An antibody Fv against a Kazal-like protein from Bacteroidota

The target is a Kazal-like domain-containing protein from Bacteroidota, and the sequence used may be only one domain of it.

Target sequence: MKHIIHPLLLLFLINFGCVKNTEVEETCIDERLIDETMACYMIYAPVCGCNNVTYSNDCIANISGVLNYTEGACEETN

Starting antibody, heavy and light variable domains: VH: EVQLVESGGGLVQPGGSLRLSCAASGFTLSDYIMSWVRQAPGKGLEWVSLISIYSAFAYYADSVKGRFTISRDNSKNTLYLQMNSLRAEDTAVYYCARLQAKDPPSGFGVWGQGTLVTVSS VL: DIQMTQSPSSLSASVGDRVTITCQASQDIDDYLNWYQQKPGKAPKLLIYDATSLQTGVPSRFSGSGSGTDFTFTISSLQPEDIATYYCQQMYMLPLTFGQGTKVEIK

A model of the two together, with the target as the first chain:
């Protein structure tokens, strides 16, 4: 299955802007990218997802469908 | 044939710089975690650095952090280690090694022959 | 950091002997432990991964056991070509760390 960030969806929304330029709300998880059949390496090297969830490494974040993540565990918020 | 070949070692003065290269053949380097491991003369193995697959995050041993930079050039299928501010204790044979990306084996199953770096006045 | 302690530092044995090397982790590393063989002037060679799994092409006289913090590497019948230094290494978390090595010699 190809990993597709919907250019067709974006194209569709742009095409029909007769009432409004509806901005597509960027989501953190793309369910089409979730791949429960792929095994990942288990080295703990945490990353922080755009959903503010800490993943144990970049492979785990990728197969969880996370679109963006940064190095390091998420910081706690007050 | 799967192979890793290091180059770029040599004699350098303290405070100097070297860039090590590790040319990969028989596999696509970006499909694997790649690492540098070093061995001082007569001593044991020490992990130096590794680069992850998906975001190419770089990780370093504390002894080299801030001085060494791991990188890769996928178009050349080559891994690099830029070593700056070299110290006498960096004297070692430097190996590049391939770690399996997804399924086992989870050890370093492919190694280069090593390249010697000597840091001496 | 996870410290890996090997025992013994060196040993001498006869061809055909059973050889046992132990490796202790300073914390629980599950089964994420590897064993390497290194002959003089050569790169390390992976023998055992994930504590017990034999790498492809490695003779069956080599084996590994253990989990958690205590691990054992065994050569069931020592051969002349097994003269080498053996290292354990944890793959549980960064920084990756090796044991100090065990030099195996033939009497």
């Amino acid at each position: 299955m190809k990993h597709i960030i919907h250019p067709l969806l974006l194209l569709f929304l742009i095409n029909f802007g007769c009432v409004k330029n509806t901005e597509v709300e960027e989501t953190c998880i793309d369910e089409r990218l979730i791949d429960e059949t792929m095994a990942c390496y288990m080295i703990y090297a945490p990353v922080c997802g755009c959903n503010n969830v800490t993943y144990s490494n970049d492979c785990i974040a990728n197969i969880s469908g996370v679109l963006n993540y940064t190095e390091g565990a998420c910081e706690e918020t007050n | 044939e799967v192979q890793l070949v290091e180059s770029g070692g040599g004699l350098v003065q303290p405070g100097g710089s070297l860039r090590l290269s590790c040319a990969a053949s028989g596999f696509t380097l970006s499909d694997y975690i790649m690492s540098w491991v070093r061995q001082a003369p007569g001593k044991g193995l020490e992990w130096v650095s590794l680069i992850s697959i998906y975001s190419a995050f770089a990780y370093y041993a504390d002894s080299v952090k801030g001085r060494f930079t791991i990188s890769r050039d996928n178009s050349k299928n080559t891994l690099y280690l830029q070593m700056n501010s070299l110290r006498a204790e960096d004297t070692a044979v430097y190996y590049c090694a391939r770690l399996q990306a997804k399924d086992p084996p989870s050890g370093f199953g492919v190694w280069g022959q090593g390249t010697l770096v000597t840091v001496s006045s | 950091d996870i410290q890996m302690t090997q025992s013994p530092s060196s040993l001498s044995a006869s061809v055909g002997d059973r050889v046992t090397i132990t490796c202790q982790a300073s914390q629980d590393i599950d089964d994420y432990l590897n064993w390497y063989q290194q002959k003089p002037g050569k790169a390390p060679k992976l023998l055992i991964y994930d504590a017990t799994s034999l790498q492809t092409g490695v003779p069956s006289r080599f084996s590994g056991s253990g989990s958690g913090t205590d691990f054992t590497f065994t050569i069931s019948s020592l051969q002349p070509e097994d003269i080498a230094t053996y290292y354990c290494q944890q793959m549980y978390m960064l920084p990756l760390t090796f044991g100090q090595g065990t030099k195996v010699e033939i009497k």

The site spans a largely hydrophobic loop from M38 to A45, a helix bearing D58, C59 and N62, and strand residues V47, Y69, T70 and E71. Antibody residues are always marked heavy or light, and are numbered sequentially along each chain rather than by an antibody scheme; other residues are the target's. All structures and binding effects here are computed, not measured. Each round starts from the best design so far and is compared with it.

Round 1. Heavy position 52 goes from S to N, and heavy 59 from Y to G. The design is predicted to bind worse. Heavy S52 hydrogen-bonds to D58, while heavy Y59 rests against A45 and E71. Asparagine reaches farther than serine and glycine has no side chain, so either could disturb these contacts, but the variant has no reliable structure to check.

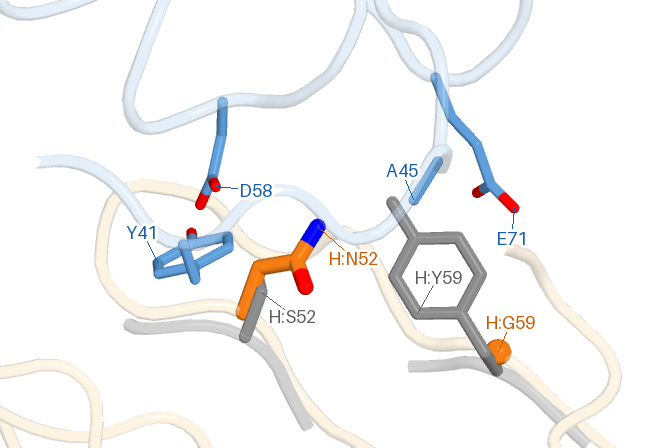
Heavy S to N at 52 and Y to G at 59 near Y41, A45, D58 and E71, with old side chains gray, new ones orange and target residues blue. Dashes in these pictures mark polar contacts in a single prediction; some don't hold up in repeat predictions, and the text doesn't count them.

Round 2. With S to F at heavy position 55 and F to H at heavy 57, the modelled interaction gets weaker. Heavy S55 hydrogen-bonds to Y69, and heavy F57 lies across V47, D58, Y69, T70 and E71. The new arrangement is uncertain, but phenylalanine cannot make serine's bond, and histidine offers a smaller, more polar face.

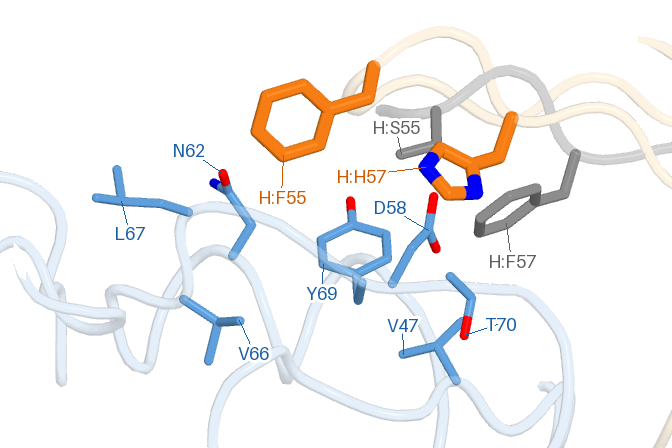
Heavy S to F at 55 and F to H at 57, with V47, D58, N62 and Y69.

Round 3. The changes are F to Y at heavy position 57 and Y to F at light 32. Predicted binding is about the same, so neither is kept. Both preserve an aromatic ring, which may be what matters for heavy 57 against the strands and light 32 against M42. The model cannot place this variant confidently.

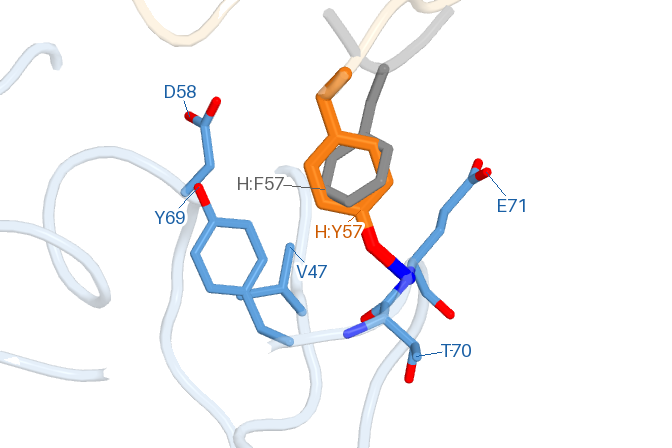
Heavy F to Y at 57 beside V47, D58, Y69, T70 and E71.

Round 4. Heavy position 54 changes from Y to R, again with F to Y at heavy 57. The predicted effect is negative. Heavy Y54 lies along D58, C59 and N62, and hydrogen-bonds to D58 through a backbone atom. Since tyrosine at heavy 57 seems tolerated in round 3, suspicion falls on the long, charged arginine, though no dependable model confirms this.

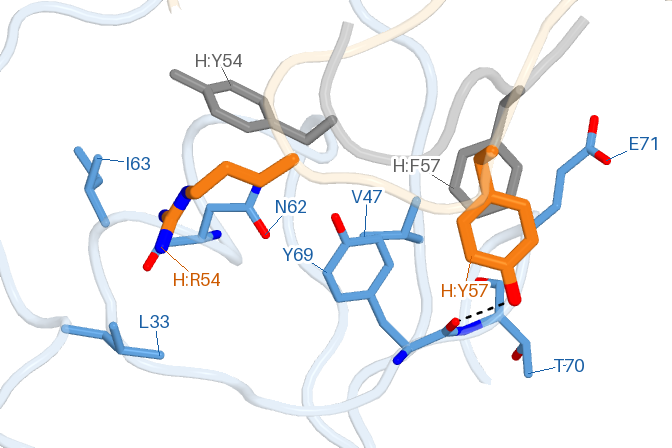
Heavy Y to R at 54 and F to Y at 57, with V47, N62, I63 and Y69.

Round 5. Changing I to M at heavy position 53 and Y to H at light 92 leaves the modelled interaction essentially level, and both are dropped. Heavy I53 only grazes Y41 and D58; methionine settles against Y41, as does heavy L99, without evident gain. Light 92 still bonds to Y44 backbone to backbone, which requires no particular side chain.

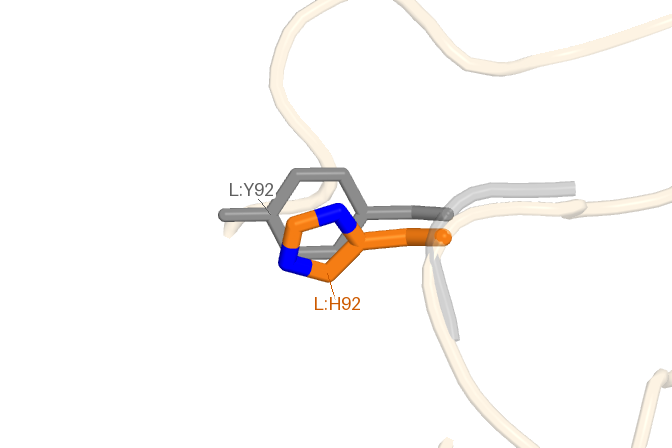
Light Y to H at 92, with no target residue near enough to draw.

Round 6. Valine enters twice, as I to V at heavy position 33 and S to V at heavy 55. Expected binding is little changed, so the starting design stays. Heavy V33 still meets Y41, and heavy L99 joins it. Heavy V55 touches Y69 but loses serine's hydrogen bond, suggesting that this bond is dispensable or its loss is offset.

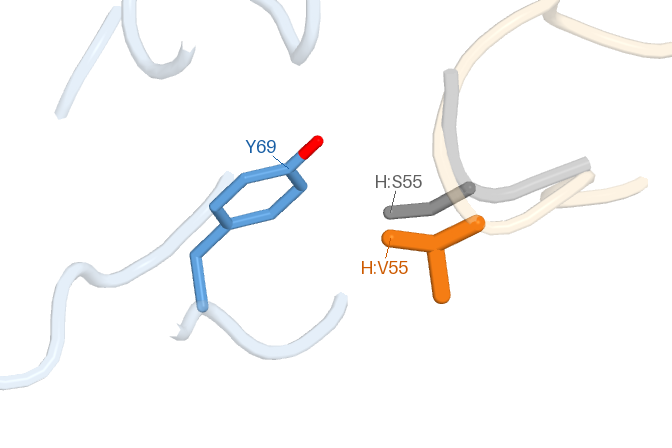
Heavy S to V at 55 next to Y69.

Round 7. Heavy position 55 goes from S to N, and light 92 from Y to D. This design is predicted to bind better, and both changes carry forward. Heavy N55 leans on Y69 without serine's hydrogen bond, and light D92 keeps the backbone bond to Y44. These contacts do not explain the gain, and neither change can be credited alone.

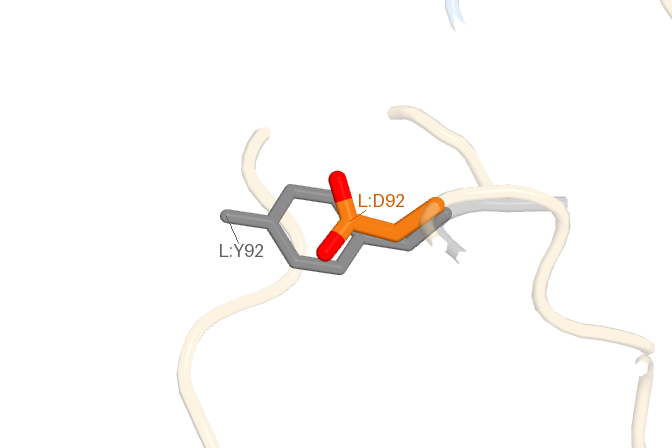
Light Y to D at 92, with no target residue within drawing range.

Round 8. A single change is made, Y to H at heavy position 54. The modelled interface improves greatly, and this becomes the best design so far. Histidine gives up tyrosine's contact and bond with D58, keeps C59 and N62, and reaches M38. Meanwhile heavy N55 trades its packing against Y69 for a hydrogen bond, and heavy Y59 bonds to the backbones of A45 and D58. The smaller ring probably lets the whole heavy CDR2 loop seat more closely.

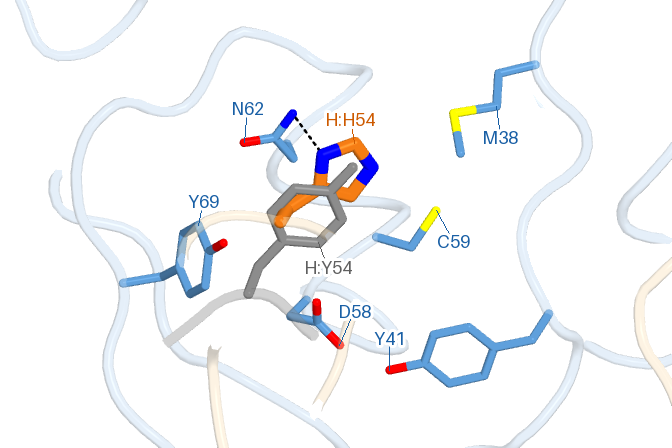
Heavy Y to H at 54 among M38, Y41, D58, C59, N62 and Y69.

Round 9. Next come S to A at heavy position 52 and D to F at heavy 103. The result is expected to be a much weaker binder. Alanine lacks the hydroxyl that bonds to D58, and phenylalanine adds bulk where heavy D103 only brushes A39. Without a trustworthy structure, either remains a possible cause.

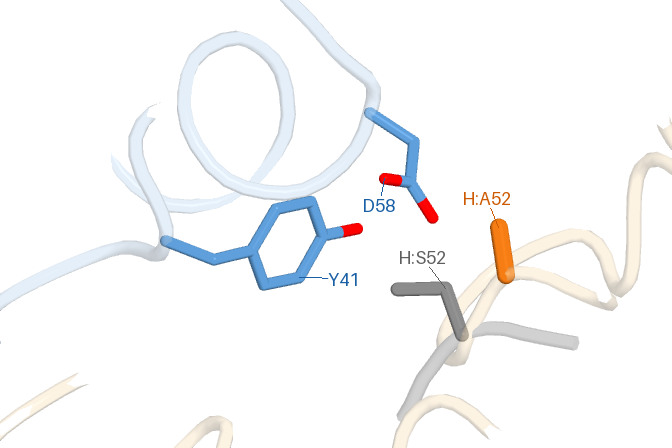
Heavy S to A at 52 near Y41 and D58.

Round 10. After I to W at heavy position 33 and L to M at light 94, the modelled interface deteriorates sharply. Heavy I33 sits against Y41, where tryptophan may be too large. Light L94 nestles against I43 and A45 and now shares a backbone bond with Y44, a fit that unbranched methionine might not reproduce. Both ideas are tentative because the variant's placement is unresolved.

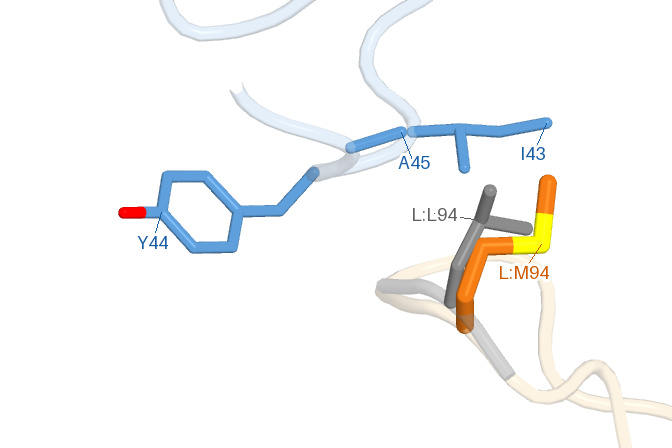
Light L to M at 94 alongside I43, Y44 and A45.

Round 11. This round pairs I to V at heavy position 33 with L to F at heavy 50. The predicted effect is positive, and both changes are kept. Heavy L50 scarcely reaches I43, whereas phenylalanine covers both I43 and Y41. Heavy V33 retains Y41, and heavy P105 gains C40. The ring plausibly fills a hydrophobic gap, with the smaller valine perhaps making room, but their contributions are not separated.

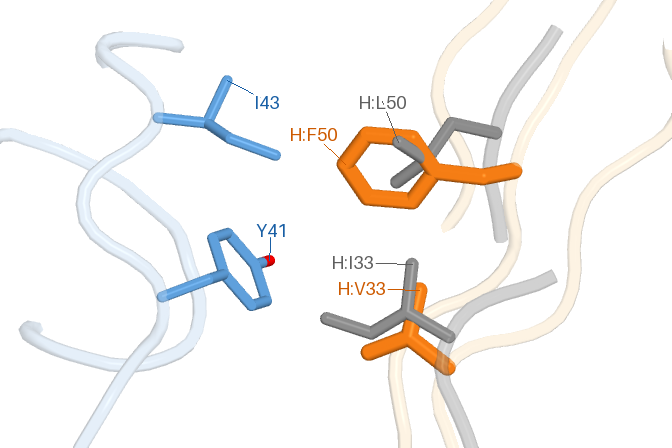
Heavy L to F at 50 and I to V at 33, with Y41 and I43.

Round 12. Heavy position 57 changes from F to H, and light 92 from D to K. The design is expected to be a weaker binder. Heavy H57 holds D58 and Y69 but loses V47 and E71, and heavy H54 slips off C59. Light K92 keeps the backbone bond to Y44. Reduced coverage at heavy 57 would fit round 2 as well, although the charge reversal could also matter.

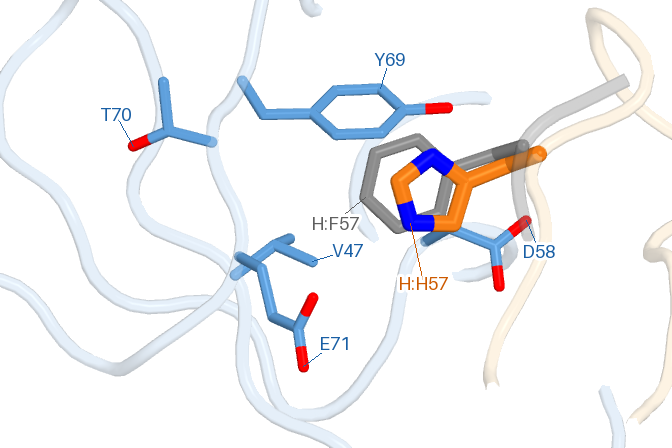
Heavy F to H at 57 beside V47, D58, Y69, T70 and E71.

Round 13. With F to L at heavy position 50 and Y to N at light 32, the modelled interaction gets much weaker. Leucine loses Y41 and only skims I43, while asparagine hardly reaches M42, against which tyrosine rests. Heavy Y59 regains E71, apparently to little benefit. Each change removes an aromatic ring from the hydrophobic loop, so both may contribute.

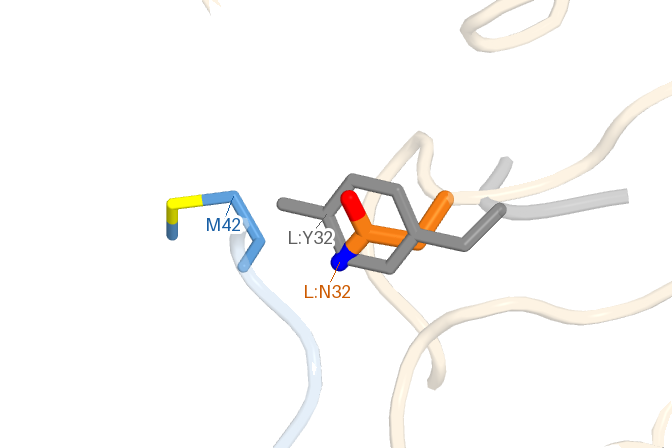
Light Y to N at 32 near M42.

Round 14. The only change is S to Y at heavy position 52, and the design is predicted to bind far worse. Tyrosine touches Y41, D58 and C59, but the hydrogen bond to D58 disappears and heavy H54 loses M38 and C59. The ring seems to crowd out its neighbor, a reminder that adding contacts at one position can cost better ones nearby.

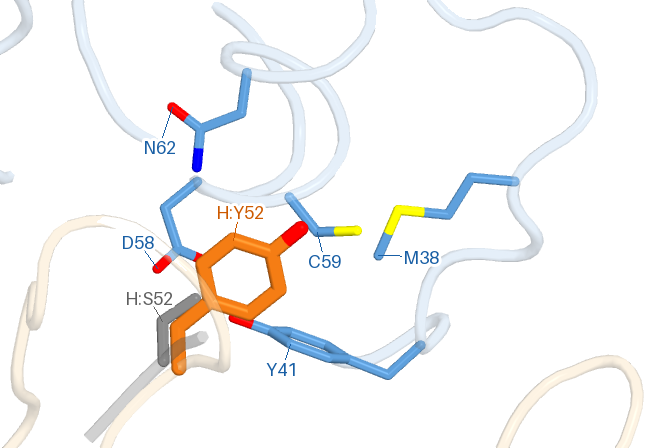
Heavy S to Y at 52 among M38, Y41, D58, C59 and N62.

Round 15. Heavy position 52 goes from S to L, and light 94 from L to Y. The predicted effect is strongly negative. Leucine cannot make serine's bond to D58, and tyrosine may be too bulky for the space beside I43 and A45. The structure is too uncertain to apportion blame.

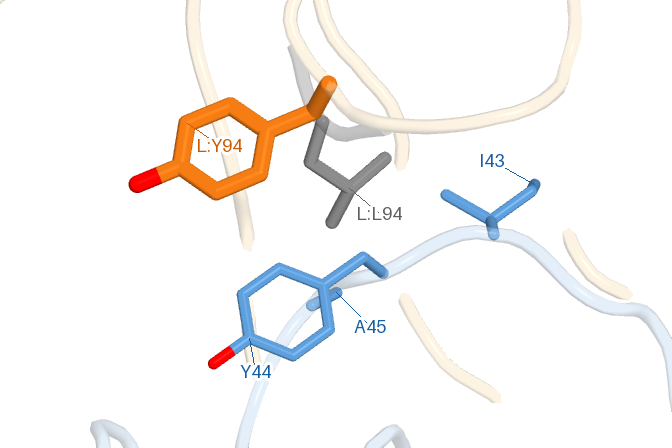
Light L to Y at 94 alongside I43, Y44 and A45.

The best design overall comes from round 11. It carries heavy V33, F50, H54 and N55 with light D92, and is predicted to bind far better than the start, with moderate confidence in its modelled interface.

Final sequence: VH: EVQLVESGGGLVQPGGSLRLSCAASGFTLSDYVMSWVRQAPGKGLEWVSFISIHNAFAYYADSVKGRFTISRDNSKNTLYLQMNSLRAEDTAVYYCARLQAKDPPSGFGVWGQGTLVTVSS VL: DIQMTQSPSSLSASVGDRVTITCQASQDIDDYLNWYQQKPGKAPKLLIYDATSLQTGVPSRFSGSGSGTDFTFTISSLQPEDIATYYCQQMDMLPLTFGQGTKVEIK

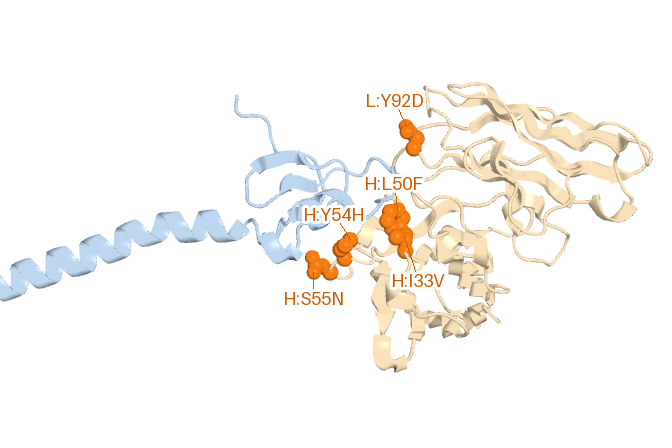
The final complex, with the target pale blue, the antibody pale orange and side chains that differ from the start as orange spheres.

Against the target's loop, the predictions favor fitted hydrophobic side chains: heavy F50 over Y41 and I43, a modest aliphatic residue at heavy 33, an aromatic at light 32 for M42, and light L94 beside I43 and A45. Light 92, aspartate in the best design, holds Y44 through its backbone.

At the helix and strands, they favor small polar residues flanked by rings. Heavy S52 bonds to D58, and every design replacing it is predicted to bind worse. Heavy H54, the only gain traced to a single change, meets M38, C59 and N62. In the final model heavy N55 bonds to N62, heavy F57 covers V47 and Y69, and heavy Y59 bonds to A45 and D58.

The predictions argue most clearly against bulk at heavy 52. On the weaker evidence of paired changes, they also disfavor tryptophan at heavy 33, arginine at heavy 54, histidine at heavy 57, replacing light L94, and removing the rings at heavy 50, heavy 59 or light 32.